# Designing a helical minibinder against a DUF2383 protein

A phenylalanine sits at the centre of this binding site, on a target helix that also presents methionines and a valine. The target is a DUF2383 domain-containing protein from Bacillota, and the binder is a 78-residue miniprotein with two helices. All structures and outcomes here are computed predictions, and none comes from an experiment.

Target sequence: MNNKDNVVIEELNSLLEGNYMAIHGYERYIQHVKDPNIKKELQRIQQEHKQNSALIAERIQNLGGVPVDGPGFMGSMAEVMNKFKGTSDDTEFILKDAAESENKGIKMAEELVRGDLDDESRKVVEKILDVNRKHVSQLNNLLQ

Starting binder: DDEELDAWGEDMLDMADVELELLEEELEELEASGDDDDSEEEYAEAKRLYDNLKRHAKVFRPRLNRRIERRRRRRARQ

In silico complex, binder last:
């Protein structure tokens, strides 16, 4: 394993942490949303983040790295913030918060694509990007 | 864009410092409250959150710095 692969592994693990944070965030949204149709859509989006996490983890393994198993720093921040301010059960707030979080993930993934990734890792990140952009569209449609 | 992400990362670390201070104050207040069952549970949860956030922030700072440095090197090549 060379120094270039170590950088790629670090960047992919950051993306994986973000996907775990999304899974945990959607779990909180799902537990708080009251509309069963919106709940179903959030569950579907959460499943797609789980699928993406598996793809990122497999790519990390194939580079010789060890995938992280949790959301890291942002997850620990989310726990503390939830302690002090709680989680909303307002549907409009939930959908807006989810869309904003997806947009942050998109910006992180776009930075990775602009960076020094090998072709196979780039393909994985581009797939994640496409999925996350679809999620933003889905969430915005639910807000109408 | 890239600079916005770096600033955001620094903002998150600053927020973590604020949250750690709040947890420290809560831990001190709970120690002063004595040994009843509710205070012990609240102390353990606040301590867990404090230790976890402090540990992850410590790992995140140098990772953010490495990302910023890699970005600066990439721009210098362009």
């Amino acid at each position: 394993m060379n120094n270039k692969d170590n950088v790629v592994i670090e960047e992919l693990n950051s993306l994986l942490e973000g996907n775990y944070m999304a899974i945990h965030g959607y779990e909180r949204y799902i537990q708080h949303v009251k509309d069963p149709n919106i709940k179903k859509e959030l569950q579907r989006i959460q499943q797609e983040h789980k699928q993406n996490s598996a793809l990122i983890a497999e790519r990390i393994q194939n580079l010789g790295g060890v995938p992280v198993d949790g959301p890291g720093f942002m997850g620990s921040m989310a726990e503390v913030m939830n302690k002090f301010k709680g989680t909303s059960d307002d549907t409009e707030f939930i959908l807006k918060d989810a869309a904003e979080s997806e947009n942050k993930g998109i910006k992180m993934a776009e930075e990775l694509v602009r960076g020094d990734l090998d072709d196979e890792s780039r393909k994985v990140v581009e797939k994640i990007l496409d999925v996350n952009r679809k999620h933003v569209s889905q969430l915005n449609n639910l807000l109408q | 864009d890239d600079e916005e992400l770096d600033a955001w990362g620094e903002d998150m670390l600053d927020m973590a410092d604020v949250e750690l201070e709040l947890l420290e104050e809560e831990l001190e207040e709970l120690e002063a409250s004595g040994d009843d069952d509710d205070s012990e549970e609240e102390y353990a949860e606040a301590k867990r959150l404090y230790d976890n956030l402090k540990r992850h922030a410590k790992v995140f700072r140098p990772r953010l710095n490495r990302r910023i440095e890699r970005r600066r090197r990439r721009r210098a090549r362009q």

The central residue is target Phe73, initially surrounded by binder Met12, Leu13 and Ala16 from helix 1 and Leu53, His56, Ala57 and Phe60 from helix 2. Further along helix 2, arginines pair with acidic target residues. Each mutant is made from the best binder so far, called the reference, and compared with it. Substitutions carry forward only when a mutant becomes the reference.

1. With L5F, L53K and H56F, the modelled interface deteriorates sharply, and the binder cannot be placed reliably. In the reference, Leu53 lies against target Phe73, Ser76, Met77 and Val80. Burying lysine's charge there is probably costly, although the two new phenylalanines may contribute.

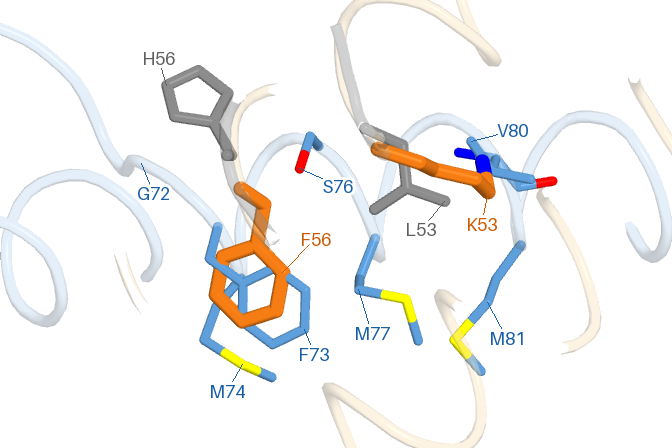
L53K and H56F are overlaid on the reference pose near target Gly72, Phe73, Ser76 and Met77, with old side chains gray, new ones orange and target residues blue. Dashes in these pictures mark polar contacts in a single prediction; a bond that most other predictions lack is treated as absent in the text.

2. D2Y, A16I and L53T make the modelled interface much worse, leaving no dependable pose. Binder Ala16 and Leu53 both normally touch target Phe73. Isoleucine may crowd that ring, while the shorter, polar threonine may leave a gap beside it.

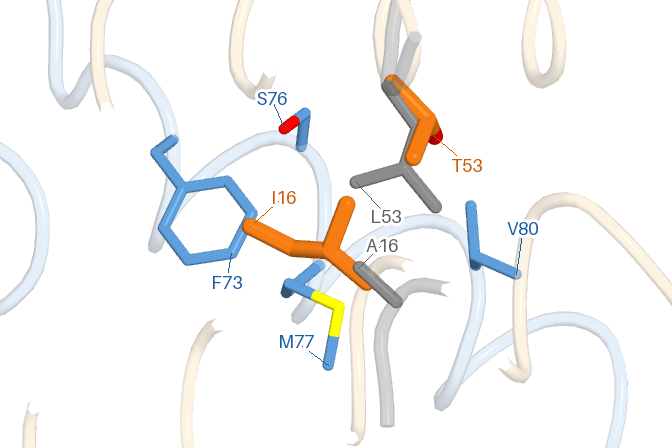
L53T and A16I are overlaid on the reference pose beside target Phe73, Ser76, Met77 and Val80.

3. The mutant carrying M12F, E19W, E26W and R71Y has a poorer modelled interface. Binder Trp19 spreads across target Met77, Val80, Met81 and Phe84, but the salt bridges from binder positions 26 and 71 to target Lys83 and Glu111 disappear. Those losses may outweigh the added packing.

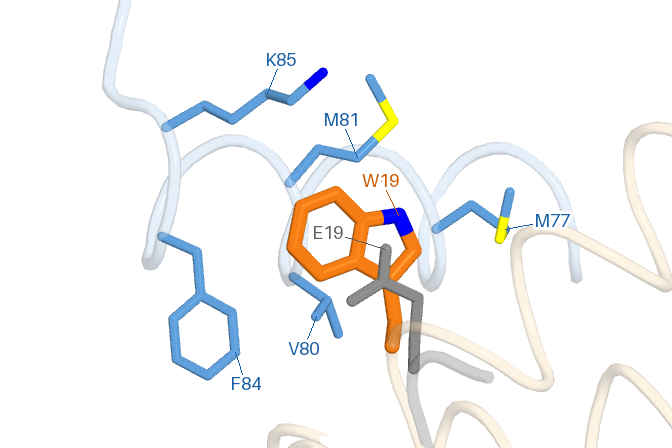
E19W is shown with target Met77, Val80, Met81 and Phe84.

4. After L23M, A57L and R66V, the modelled interface deteriorates. Binder Leu23 reaches target Val80, Lys83 and Phe84, whereas methionine keeps only Val80. Binder Val66 also cannot replace the salt bridge to target Glu10, so both packing and charge pairing may suffer.

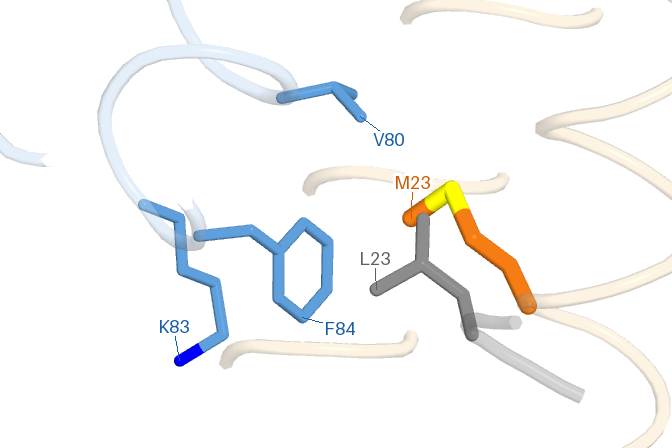
L23M is shown with target Val80, Lys83 and Phe84.

5. D1E, L22F and R66Y bring a large deterioration in the modelled interface. Binder Phe22 still meets target Phe84. However, binder positions 66 and 70 lose their salt bridges to target Glu10, and binder Arg77 parts from target Asp116, suggesting trouble along the charged end of helix 2.

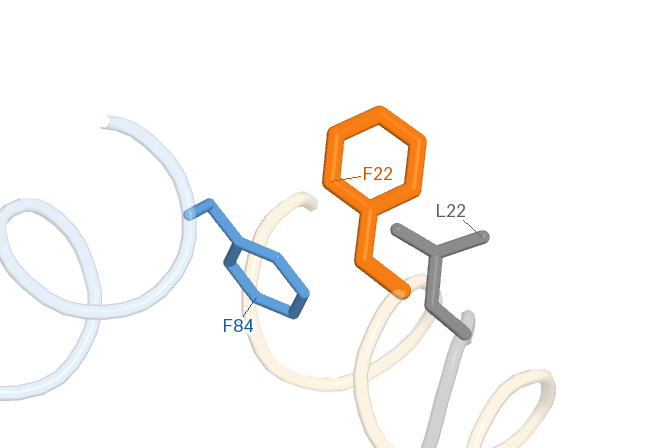
L22F is shown beside target Phe84.

6. Combining A16M, L22K and R74K worsens the modelled interface. Binder Met16 extends to target Met77, and binder Lys74 pairs with target Asp116. Yet binder Leu13 and Ala57 lose touch with target Phe73, perhaps because the larger residue at 16 displaces its neighbours from the ring.

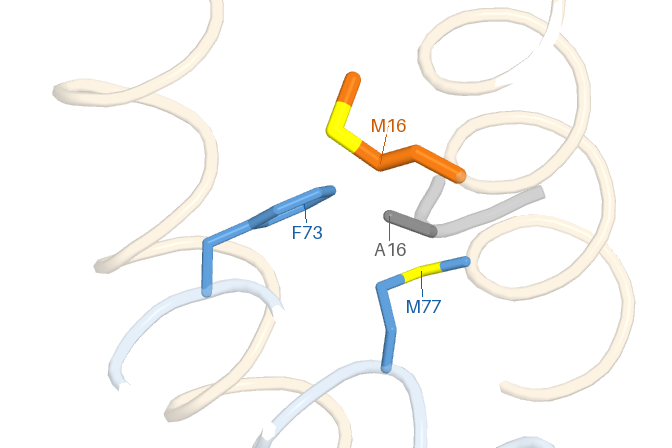
A16M is shown with target Phe73 and Met77.

7. Under A16L, L23Q and R66Y, the modelled interface deteriorates severely. No trustworthy pose emerges, so only the old contacts offer clues. The substitutions add bulk beside target Phe73, put a polar group by target Val80 and Phe84, and remove a charged partner of target Glu10.

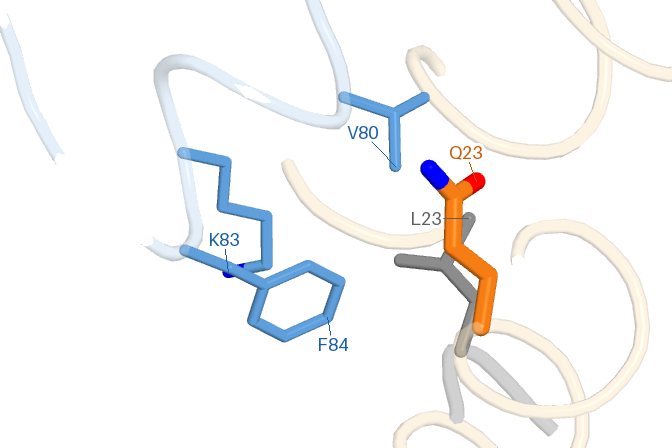
L23Q is overlaid on the reference pose near target Val80, Lys83 and Phe84.

8. E19F, E26I and A57V leave the modelled interface about level, and the reference stands. Binder Phe19 adds contact with target Met77 and Met81, while binder position 26 trades its salt bridge to target Lys83 for contact with Phe84. Gain and loss plausibly cancel.

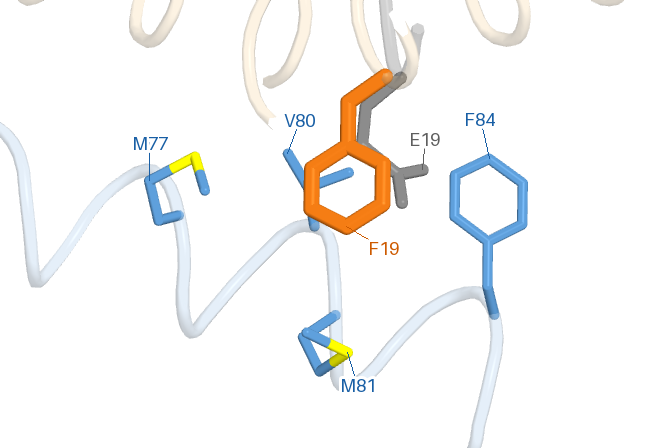
E19F is shown with target Met77, Val80, Met81 and Phe84.

9. With D2A, M12Q and R63E, the modelled interface improves, and this mutant becomes the reference. Binder Ala2 removes a negative charge near target Glu111, which may help despite the lost salt bridge to target Arg114. Binder Gln12 keeps only target Phe73, and binder Glu63 faces like charges at target Glu10 and Glu17. The contacts do not readily explain the gain.

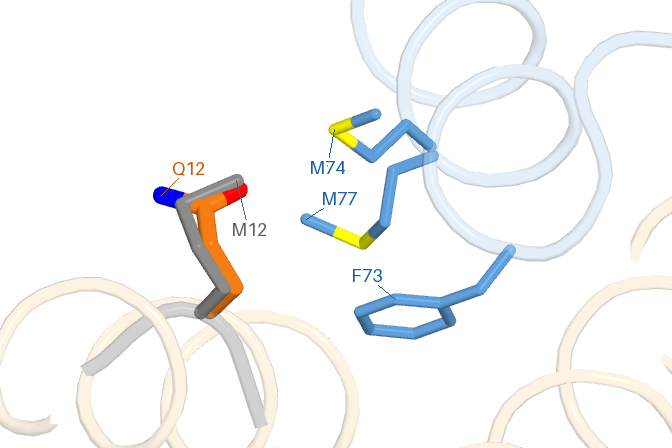
M12Q is shown with target Phe73, Met74 and Met77.

10. L5Y, A16I and R66Q cause the modelled interface to deteriorate greatly, with the binder's placement now uncertain. Tyrosine may fit poorly where binder Leu5 meets target Lys107, Met108 and Glu111. Enlarging binder Ala16 and removing Arg66 are also suspects, as in earlier mutants.

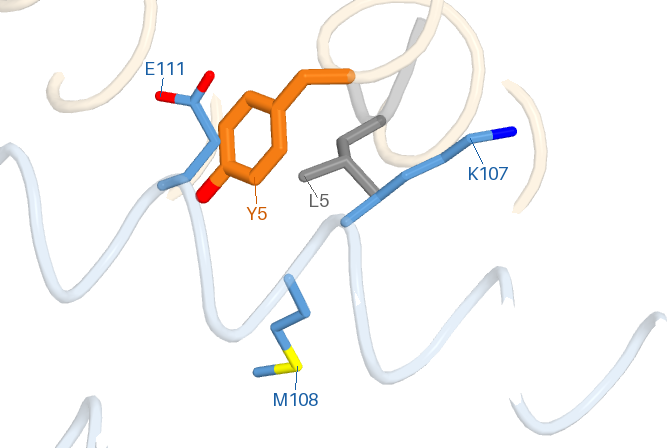
L5Y is shown with target Lys107, Met108 and Glu111.

11. D6N, E19L, H56D and R73A together improve the modelled interface, and all four pass into the new reference. Binder Leu19 puts a nonpolar side chain against target Val80 and Met81 and additionally reaches Met77. Binder Asp56 keeps histidine's neighbours and gains a hydrogen bond to target Ser76. These two seem the likeliest contributors, since binder positions 6 and 73 make no lasting contact, but neither is tested alone.

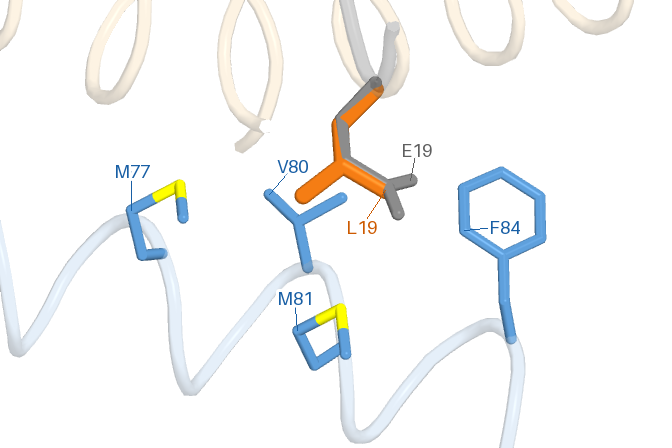
E19L is shown with target Met77, Val80, Met81 and Phe84.

12. Following A2K, Q12S and L23Y, the modelled interface deteriorates steeply, and no pose is reliable. Serine may be too short to follow binder Gln12 to target Phe73 and Met74. Tyrosine may be too large for the space binder Leu23 fills among target Val80, Lys83 and Phe84.

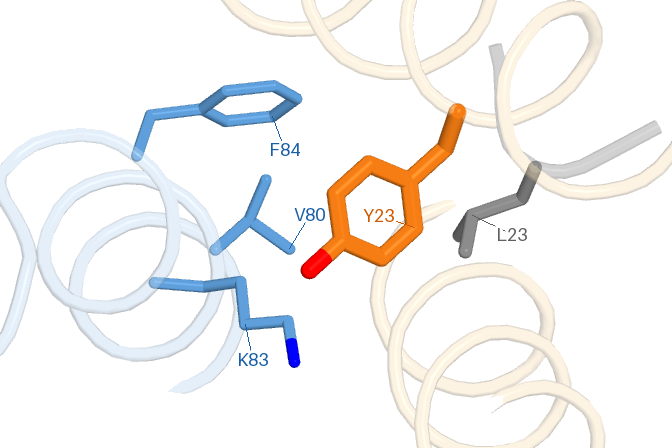
L23Y is shown with target Val80, Lys83 and Phe84.

13. D1G, L22A and R75Q leave the modelled interface essentially unchanged and are not kept. Binder Ala22 still touches target Phe84, suggesting that leucine's full length is dispensable here. Binder Gly1 only grazes target Glu111, and binder position 75 has no stable contact either way.

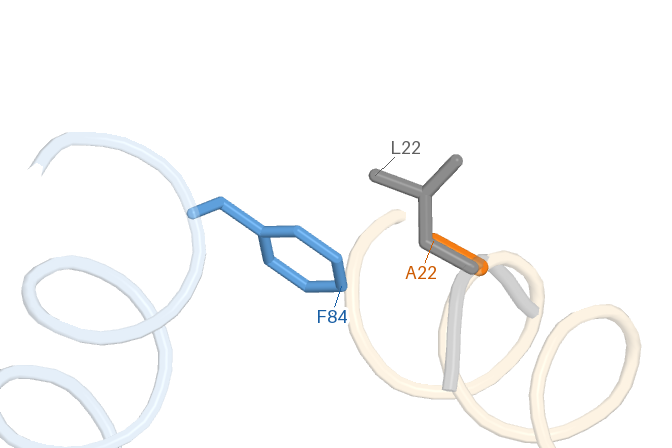
L22A is shown beside target Phe84.

14. For A2D, L22R and E41A, the modelled interface is far poorer. Binder Arg22 stays against target Phe84, but binder Leu5, Leu19 and Leu49 lose target Glu111, Met77 and Val80, respectively. Such scattered losses suggest that the altered charges shift how the binder sits.

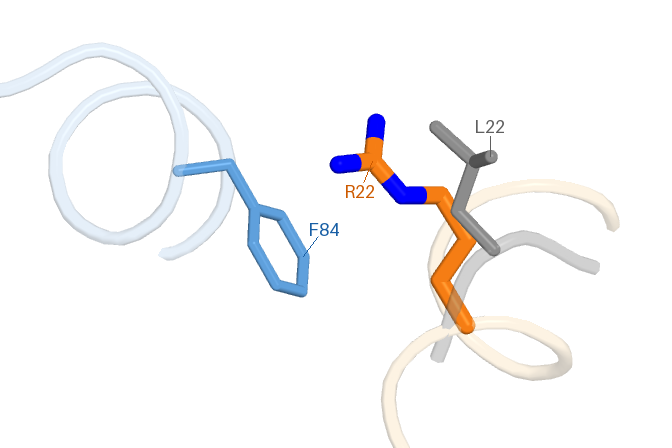
L22R is shown beside target Phe84.

15. With L22Q, L49M, F60W and R70M, the modelled interface deteriorates heavily. Binder Met49 no longer reaches target Val80, and binder Met70 gives up the salt bridges to target Glu10 and Glu11. A new hydrogen bond from binder Trp60 to target Glu17 apparently cannot compensate.

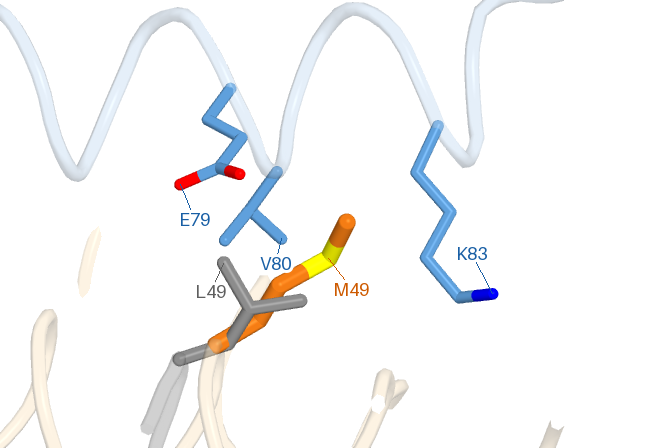
L49M is shown with target Glu79, Val80 and Lys83.

16. L19A, D56N and A57P produce a major deterioration of the modelled interface, with no credible placement. Alanine is unlikely to span target Met77, Val80 and Met81 as binder Leu19 does. Proline, lacking a backbone amide hydrogen, may also distort helix 2 right beside target Phe73.

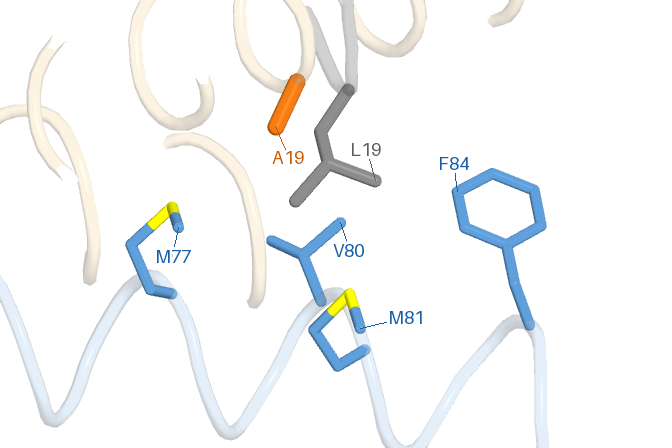
L19A is overlaid on the reference pose near target Met77, Val80, Met81 and Phe84.

17. When A57R, R67K and R70S are introduced, the modelled interface deteriorates drastically. Binder position 67 loses its hydrogen bond to target Ser14, and position 70 loses target Val7, Glu10 and Glu11. Binder Arg57 still touches target Phe73 but may crowd it, since binder Leu13 no longer does.

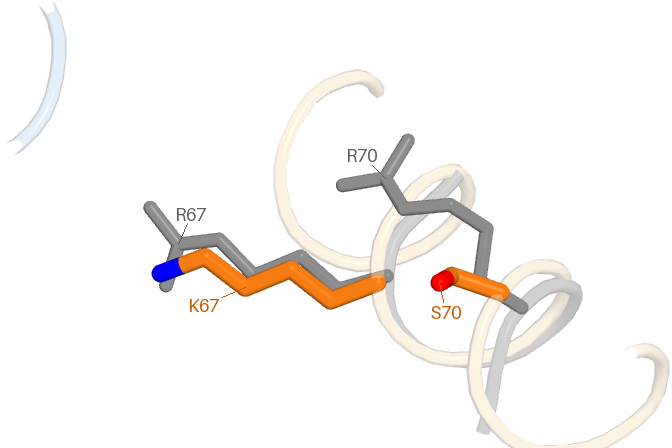
R70S and R67K are shown with the old binder laid onto the new pose, where no target residue is near enough to draw.

18. W8Y, M15Y and L49V leave the modelled interface much worse. Binder Trp8 rests against target Met74 and Met108, whereas the smaller tyrosine only brushes Met74. Binder Val49 loses target Lys83. These losses probably exceed what binder Tyr15 gains at target Met81.

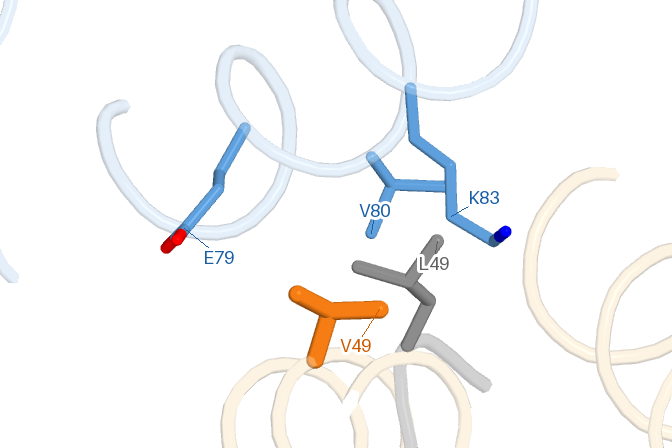
L49V is shown with target Glu79, Val80 and Lys83.

19. Q12M, L19E and D56H restore three starting residues, and the modelled interface deteriorates sharply. Binder Met12 regains target Met77, but binder Glu19 loses it, and binder His56 lacks the hydrogen bond to target Ser76. Salt bridges from binder Arg74 and Arg77 also vanish. This supports Gln12, Leu19 and Asp56 as a group without separating their effects.

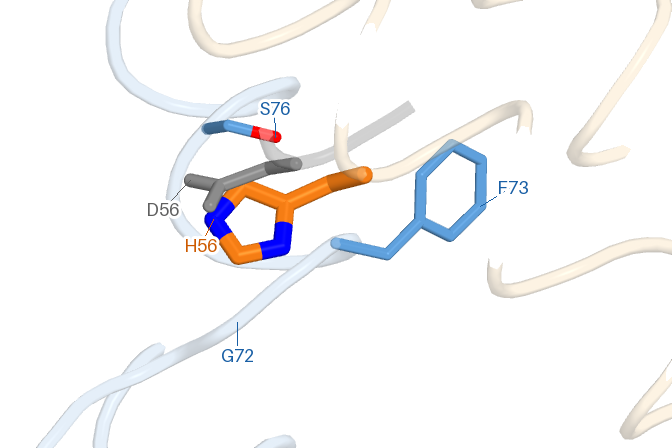
D56H is shown with target Gly72, Phe73 and Ser76.

The best design is mutant 11, which carries D2A, D6N, M12Q, E19L, H56D, R63E and R73A. Its interface is predicted with confidence and is much improved over the starting model.

Final binder: DAEELNAWGEDQLDMADVLLELLEEELEELEASGDDDDSEEEYAEAKRLYDNLKRDAKVFRPELNRRIERRRARRARQ

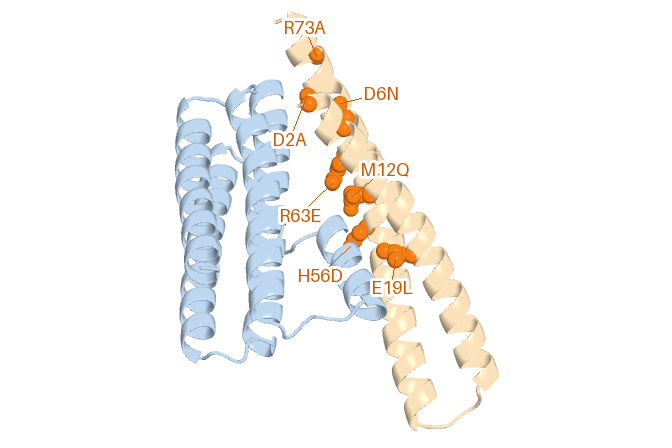
The final complex is shown with the target pale blue, the binder pale orange and side chains that differ from the start as orange spheres.

The predictions favor a close, mostly nonpolar fit around target Phe73, built from binder Leu13, Leu53 and Phe60 with small residues at 16 and 57. At its edge, binder Gln12 touches the ring and binder Asp56 hydrogen-bonds to target Ser76. Leucines at binder positions 19, 23 and 49 suit the target stretch from Met77 to Phe84, while binder Trp8 spans target Met74 and Met108. Binder position 22 appears to tolerate alanine.

Around this core, the predictions favor keeping binder Arg66 and Arg70 against the acidic patch at target Glu10 and Glu11, binder Arg67 by target Ser14, and binder Glu26 opposite target Lys83. They disfavor polar residues at binder position 53, bulk at 16, glutamate at 19, replacement of Leu23, and proline or arginine at 57. Because every mutant combines several substitutions, each of these preferences remains an inference.